The target is TccZ, an insecticidal toxin complex protein from an unclassified Brenneria species. The sequence used here may be a single domain of it.

Target sequence: MKILSTIVISLISFSSISHAAVNGLAMTTKNDKIILSLDCINAVNKIEPEPGVLDSVHFMLDKPCSEQLSAFTVKNVGSTMTIEYKEARVWSGLIVSKLSSNFSISSSSANQMILRQLLTDAEKK

The binder is a 66-residue minibinder with this starting sequence: SKYKEVFKMLDKAVEEVKKAAGGRKLSSEEIVERAMKLAYEQGAVFTEEAADEIFEEYLRKYEENN

The two are predicted to dock like this:
Amino acid sequence: MKILSTIVISLISFSSISHAAVNGLAMTTKNDKIILSLDCINAVNKIEPEPGVLDSVHFMLDKPCSEQLSAFTVKNVGSTMTIEYKEARVWSGLIVSKLSSNFSISSSSANQMILRQLLTDAEKK
Amino acid sequence: SKYKEVFKMLDKAVEEVKKAAGGRKLSSEEIVERAMKLAYEQGAVFTEEAADEIFEEYLRKYEENN
């Protein structure tokens, strides 16, 4: 009991701050922020394009995540959004429309190292 | 229009598409299609439905002015 409590406290103490930022996708505009838990991100897939179509990363969200994203994007259309994973920028760009359960971003403008980590982590859940 | 910010991106993207074409004749539809792909690459996120609306509205605007 005491050994388990000590281990948990130590891990939580160092990981609490990082886990809040690491356990999901942080989406930030100038005045607003949400975090989508990996638990409600159904899939993250890299989509190979047809000839002349650019590389994309496609997100499929479960209802809790899609509702958060929809409320956030409706409120923030016209603003620049930054997506972070594990405190590293994945992608940044203009919110053009309300998003919901399915959306894609350009993989060519994304941070490839963090994107690969995200793809791996989303697959394991 | 709710697409003002993306239309500003598309205006700039059209200039880049025309420059890259190097004098080749492209249809208005092809110019706008390439401009939308460039805007997407430069960091825009939207649904497929919004993309269709943007394409139709911007193409009409483009053809009226060119």

The site on the target consists of strands and adjoining loops, chiefly Trp91 to Leu99 and Phe103 to Ser106, along with Leu54, Ser56 and Gly78. The binder's first helix rests on target Gly78, Leu94 and Val96, and its second reaches the patch around Leu54 and Ile105. A binder loop, Gly43 to Thr47, makes backbone hydrogen bonds with target Leu94, Val96 and Ser97.

All structures and binding effects here are computed, and none of these binders has been made or tested. Each design makes one replacement in the working design, the best so far, and is compared with it.

## Ala44 to Gly

Binder Ala44 sits in the loop and only grazes target Trp91, Leu94 and Val96. Replacing it with Gly leaves the binder's predicted hold on the target much looser.

No reliable pose emerges, and the replacement is dropped. Such light contacts hardly explain the loss, but glycine may give too much freedom to a backbone that hydrogen-bonds to the target on either side.

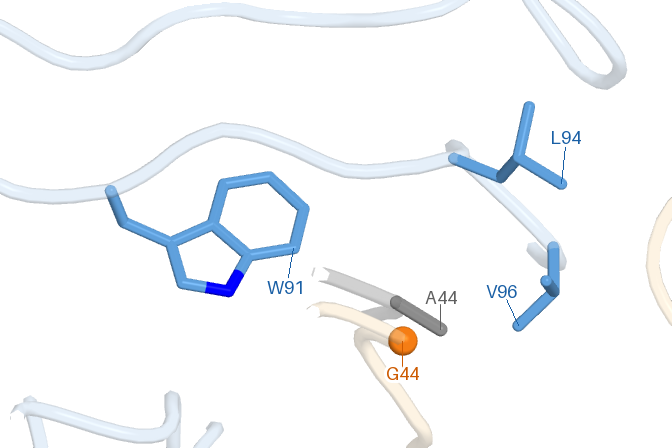
Ala44 to Gly beside target Trp91, Leu94 and Val96, with the old side chain in gray, the new one in orange and target residues in blue. These views use one predicted model apiece and draw its polar contacts as dashes; the text goes by what most predictions agree on, which may be fewer bonds.

## Ala44 to Val

The same lightly touching alanine now becomes valine. As a result, a great deal of predicted affinity is lost.

Again the binder has no dependable placement, and Ala44 stays. A branched side chain may crowd this spot or distort the loop.

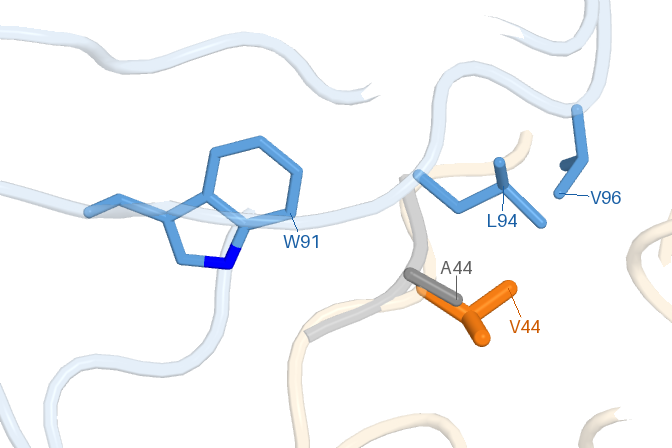
Ala44 to Val near target Trp91, Leu94 and Val96.

## Glu5 to Pro

Binder Glu5, in the first helix, lies against target Gly78 and Leu94. Applied to the working design, Glu5 to Pro is predicted to be roughly binding-neutral.

Proline keeps both contacts, which suggests that they do not need a charge. Its position near the start of the helix may explain why it is tolerated. Glu5 is retained.

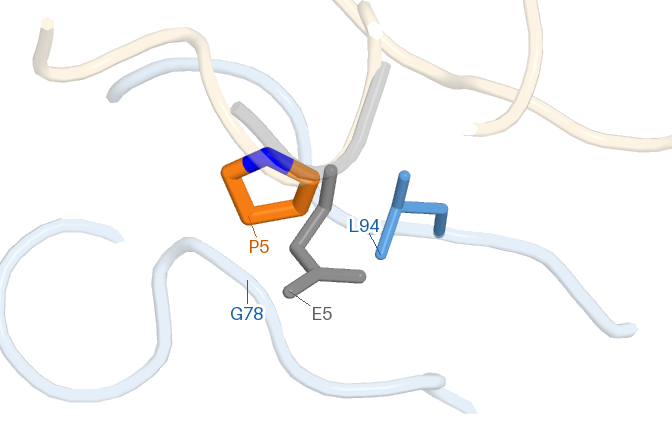
Glu5 to Pro with target Gly78 and Leu94.

## Tyr40 to Phe

Binder Tyr40, in the second helix, packs against target Leu54, Ile105 and Ser106. It also hydrogen-bonds to Ser56 and to the backbone of Ile105 and Ser106. If Phe is put in its place, the target is expected to find the binder a tighter partner.

The hydrogen bonds disappear, while the ring contacts Leu54, Ser56, Ser104, Ile105 and Ser106. The hydroxyl's bonds may not have repaid the cost of taking it out of water. Phe40 enters the working design.

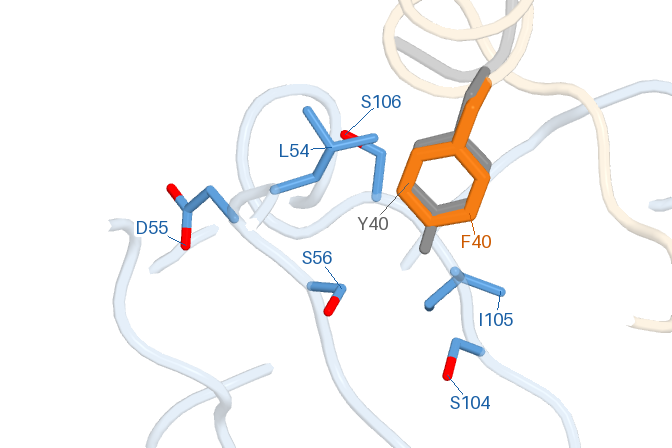
Tyr40 to Phe among target Leu54, Ser56, Ser104, Ile105 and Ser106.

## Val45 to Asp

In the binder loop, Val45 rests its side chain on target Trp91 and Leu99 and pairs its backbone with Leu94 and Val96. Val45 to Asp leaves the modelled grip far weaker.

The complex can no longer be placed with confidence. Burying a charge among these nonpolar residues is probably costly, so valine remains.

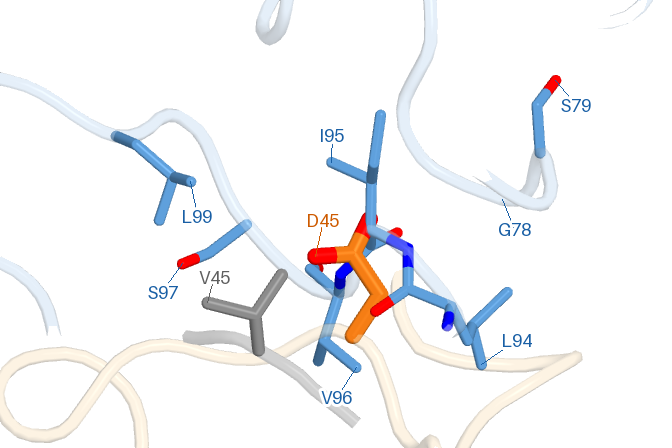
Val45 to Asp, laid onto the working design's pose, near target Leu94, Ile95, Val96 and Leu99.

## Phe46 to Val

The next loop residue, Phe46, contacts target Val96. With valine in its place, computed affinity falls sharply.

This design has no trustworthy pose and is set aside. A short, branched side chain may fail to cover Val96 or to support the loop against the rest of the binder.

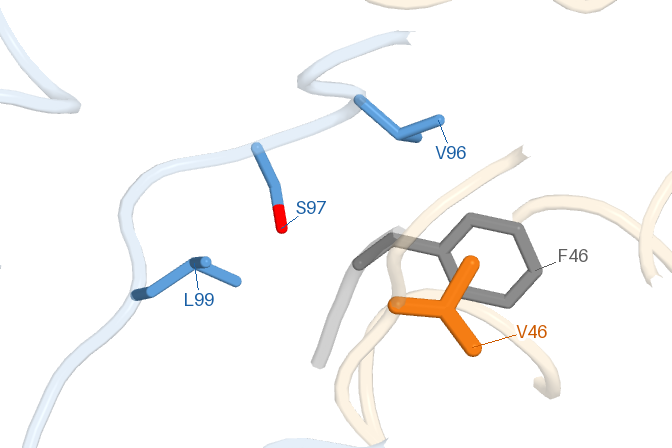
Phe46 to Val beside target Val96, Ser97 and Leu99.

## Val45 to Ile

Isoleucine adds one carbon to binder Val45, which touches target Trp91 and Leu99. In the prediction, this replacement disfavors binding.

Ile45 keeps those contacts and the backbone bonds, and it also reaches target Ile95 and Phe103. The added contacts may reflect crowding in a pocket that valine already fills. The working design is unchanged.

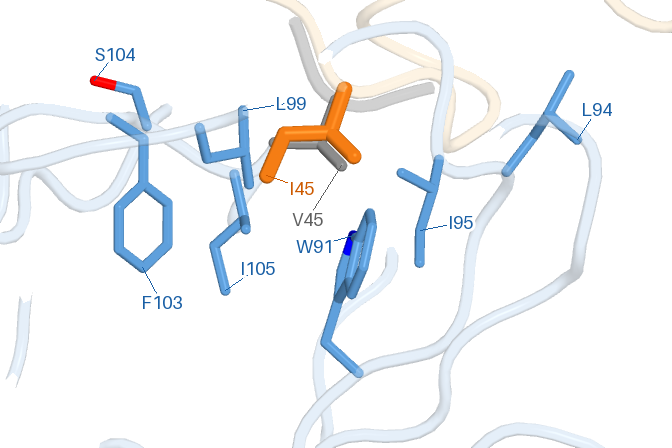
Val45 to Ile among target Trp91, Ile95, Leu99 and Phe103.

## Val45 to Ala

Alanine trims the same valine, with its Trp91 and Leu99 contacts and its backbone bonds, to a methyl group. The target is predicted to find this binder a much looser partner.

Ala45 still touches both residues, but its backbone bonds to target Leu94 and Val96 are gone. Binder Tyr3 also leaves Val96, and Thr47 loses its bond to Ser97. An underfilled pocket seems to unseat the loop, and Val45 is kept.

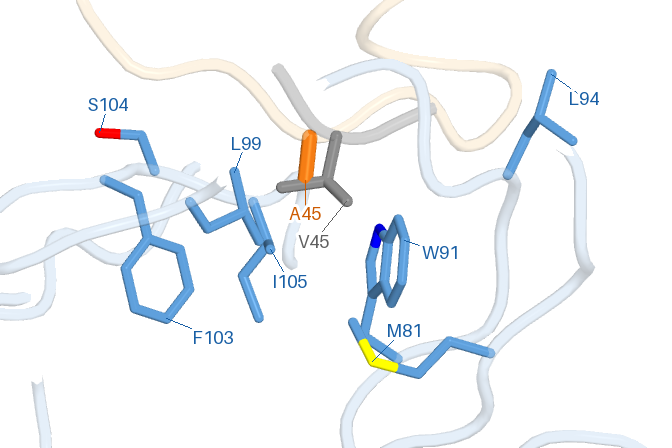
Val45 to Ala with target Trp91, Leu94 and Leu99.

## Thr47 to Ser

Binder Thr47 hydrogen-bonds through its backbone to target Ser97 and, in the working design, touches Leu99. Thr47 to Ser tightens the predicted hold.

The bond to Ser97 survives, while the Leu99 contact goes, as does binder Tyr3's contact with Val96. These changes do not explain the gain, although losing a methyl group may let the loop settle more easily. Ser47 is carried forward.

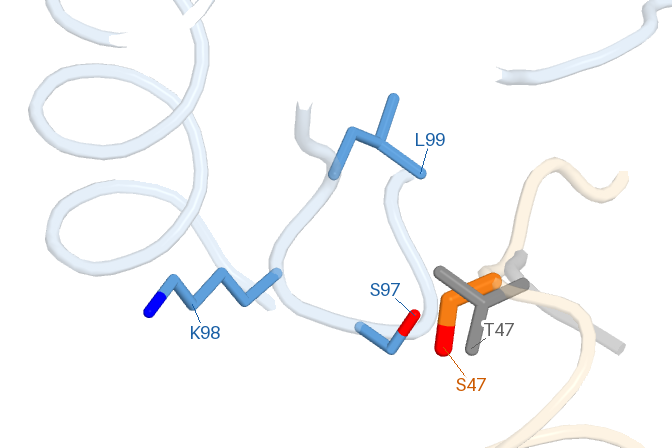
Thr47 to Ser next to target Ser97, Lys98 and Leu99.

## Val6 to Phe

Binder Val6, in the first helix, sits against target Val96. Replacing it with Phe brings a large gain in predicted affinity.

The ring spans both Leu94 and Val96. Elsewhere, binder Tyr3 returns to Val96, and binder Val45 reaches target Phe103. The larger side chain probably covers nonpolar surface that valine left open and seats the binder more snugly. Phe6 joins the working design.

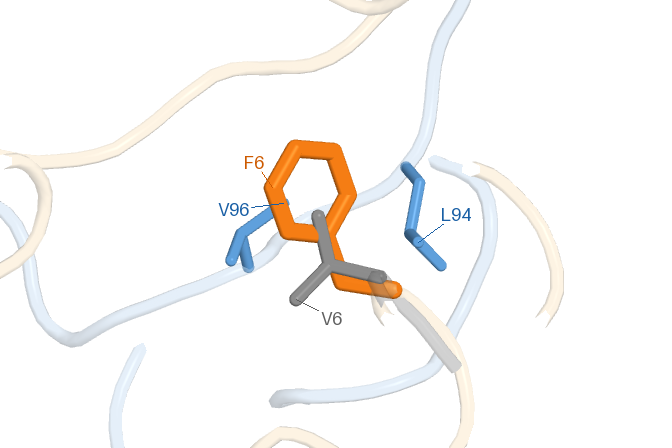
Val6 to Phe against target Leu94 and Val96.

## Phe46 to Met

Methionine replaces the binder's Phe46 ring, which lies on target Val96. By the prediction, this neither favors nor disfavors binding to any real degree.

Met46 maintains the contact. Taken with the valine result, this suggests that the position needs nonpolar reach more than an aromatic ring. Phe46 stays.

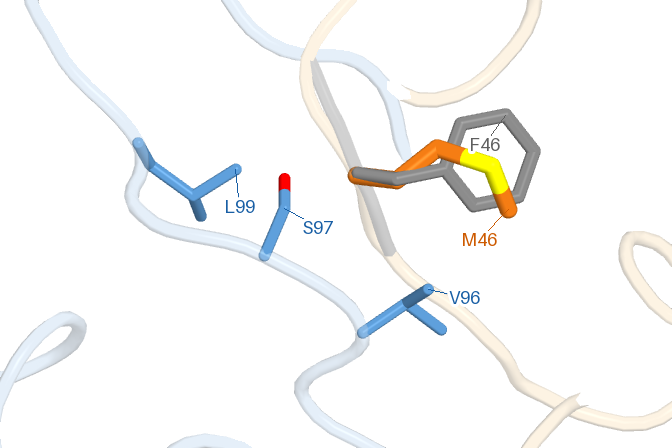
Phe46 to Met near target Val96, Ser97 and Leu99.

## Phe40 to Met

Binder Phe40 covers target Leu54, Ser56 and Ser104 to Ser106. If Met is introduced here, the binder is expected to be a looser partner for the target.

Met40 touches only Leu54 and Ser104, and binder Glu5 comes away from Gly78 and Leu94. Binder Lys37 gains a hydrogen bond to the backbone of target Gly52, and Val45 meets Ile105, but these apparently do not compensate. A flat, rigid ring seems to fit this patch better than a flexible chain, and Phe40 is retained.

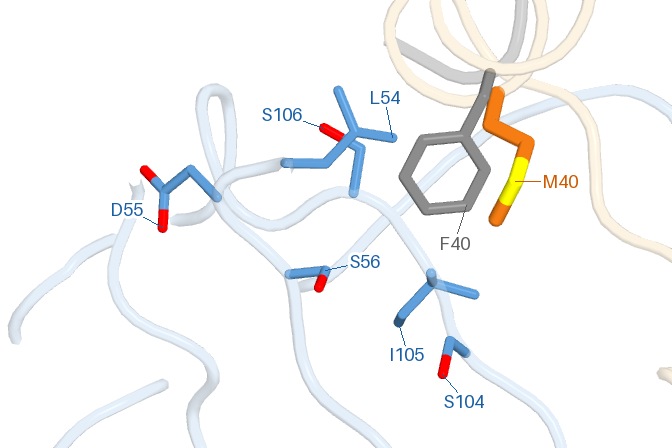
Phe40 to Met among target Leu54, Ser56, Ser104, Ile105 and Ser106.

## Glu5 to Gln

Glutamine removes the charge from binder Glu5, which contacts target Gly78 and Leu94. The modelled hold stays about as it was.

Gln5 touches Gly78 alone. As with proline, the side chain here appears to matter little, and the replacement is not adopted.

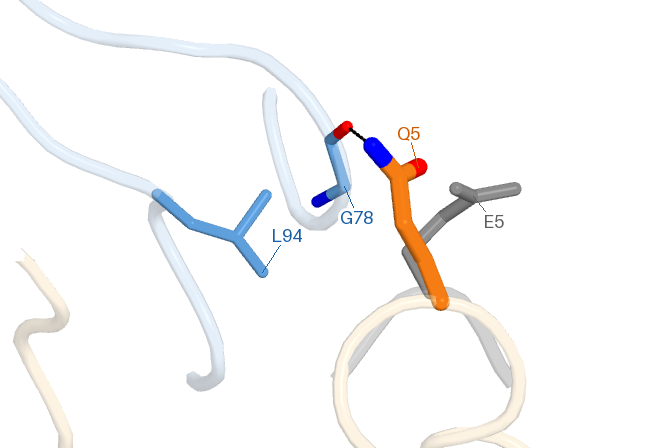
Glu5 to Gln with target Gly78 and Leu94.

## Ala44 to Ser

In the working design, binder Ala44 brushes target Trp91, Gly93, Leu94 and Val96. With Ser there, predicted affinity is essentially neither gained nor lost.

Ser44 lightly touches all but Gly93, and binder Glu5 slips off Gly78. Serine probably fits because it is small and unbranched, yet less flexible than glycine. Ala44 remains.

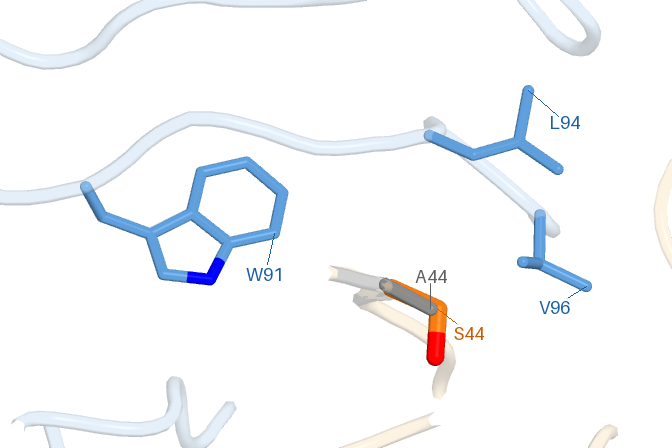
Ala44 to Ser beside target Trp91, Leu94 and Val96.

## Ala44 to Pro

Proline now replaces that alanine, with its faint contacts from Trp91 to Val96. Applied to the working design, it is predicted to disfavor binding strongly.

Pro44 still grazes target Trp91, Leu94 and Val96, and binder Val45 picks up Ile95. However, binder Glu5 loses Gly78 and Leu94, and Phe6 loses Leu94. Proline's constrained backbone may reshape the loop and shift the first helix, so it is not kept.

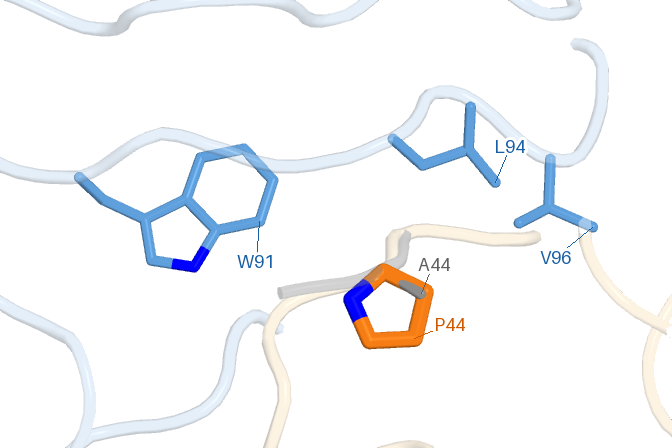
Ala44 to Pro near target Trp91, Leu94 and Val96.

## Val45 to Thr

Binder Val45 now contacts target Trp91, Leu99 and Phe103, with its backbone bonded to Leu94 and Val96. If Thr is put here, the target should, by the prediction, find the binder much the same partner.

Thr45 preserves the backbone bonds and the Trp91 contact. It gives up Leu99 and Phe103 but hydrogen-bonds to the backbone of target Ser104, while binder Glu41 reaches Leu54. Threonine shares valine's shape, and its new bond probably offsets the lost packing. Val45 stays.

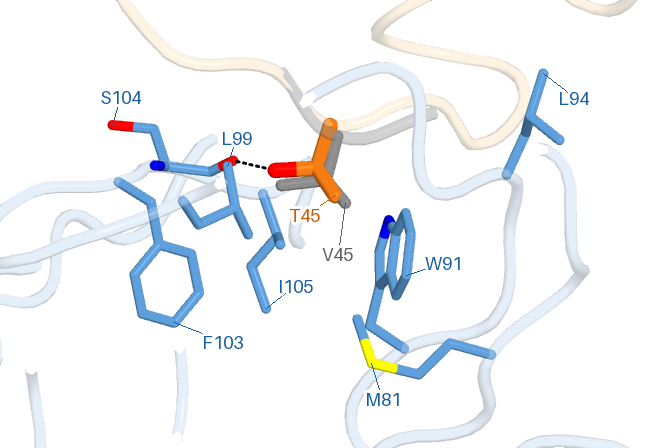
Val45 to Thr among target Trp91, Leu99, Phe103 and Ser104.

## The best design and what the target wants

The best design carries Val6 to Phe, Tyr40 to Phe and Thr47 to Ser. It has a confidently modelled interface and is predicted to bind far better than the starting binder.

Final sequence: SKYKEFFKMLDKAVEEVKKAAGGRKLSSEEIVERAMKLAFEQGAVFSEEAADEIFEEYLRKYEENN

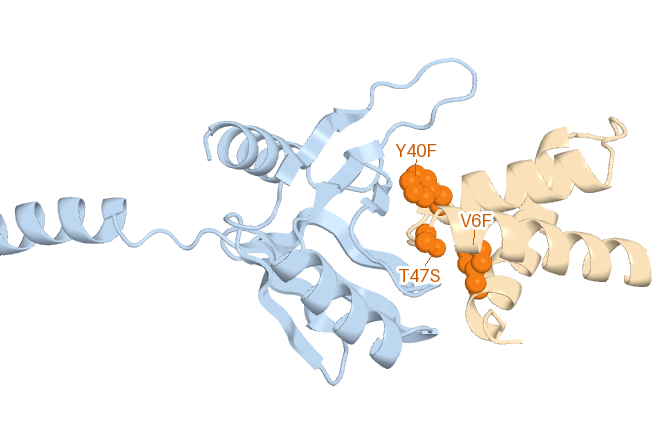
The whole final complex, with the target in pale blue, the binder in pale orange and side chains that differ from the start as orange spheres.

The predictions favor a binder loop whose backbone, at Gly43, Val45 and Ser47, bonds to target Leu94, Val96 and Ser97. Position 45 needs a side chain of valine's size and shape against target Trp91, with Thr an even substitute. Position 44 needs Ala or Ser despite its slight contacts. Position 46 takes a long nonpolar side chain, Phe or Met, and position 47 does better with Ser than Thr.

On the helices, the predictions favor Phe6 over target Leu94 and Val96, and Phe40 on the patch around Leu54 and Ile105. Position 5 tolerates both replacements tried.

The choices predicted to weaken binding, and so to avoid, are Gly, Val or Pro at 44, Asp, Ala or Ile at 45, Val at 46 and Met at 40. Added contacts alone are a poor guide here, since Ile45 touches more of the target and Tyr40 makes hydrogen bonds, yet each is predicted to bind less well than the residue finally kept.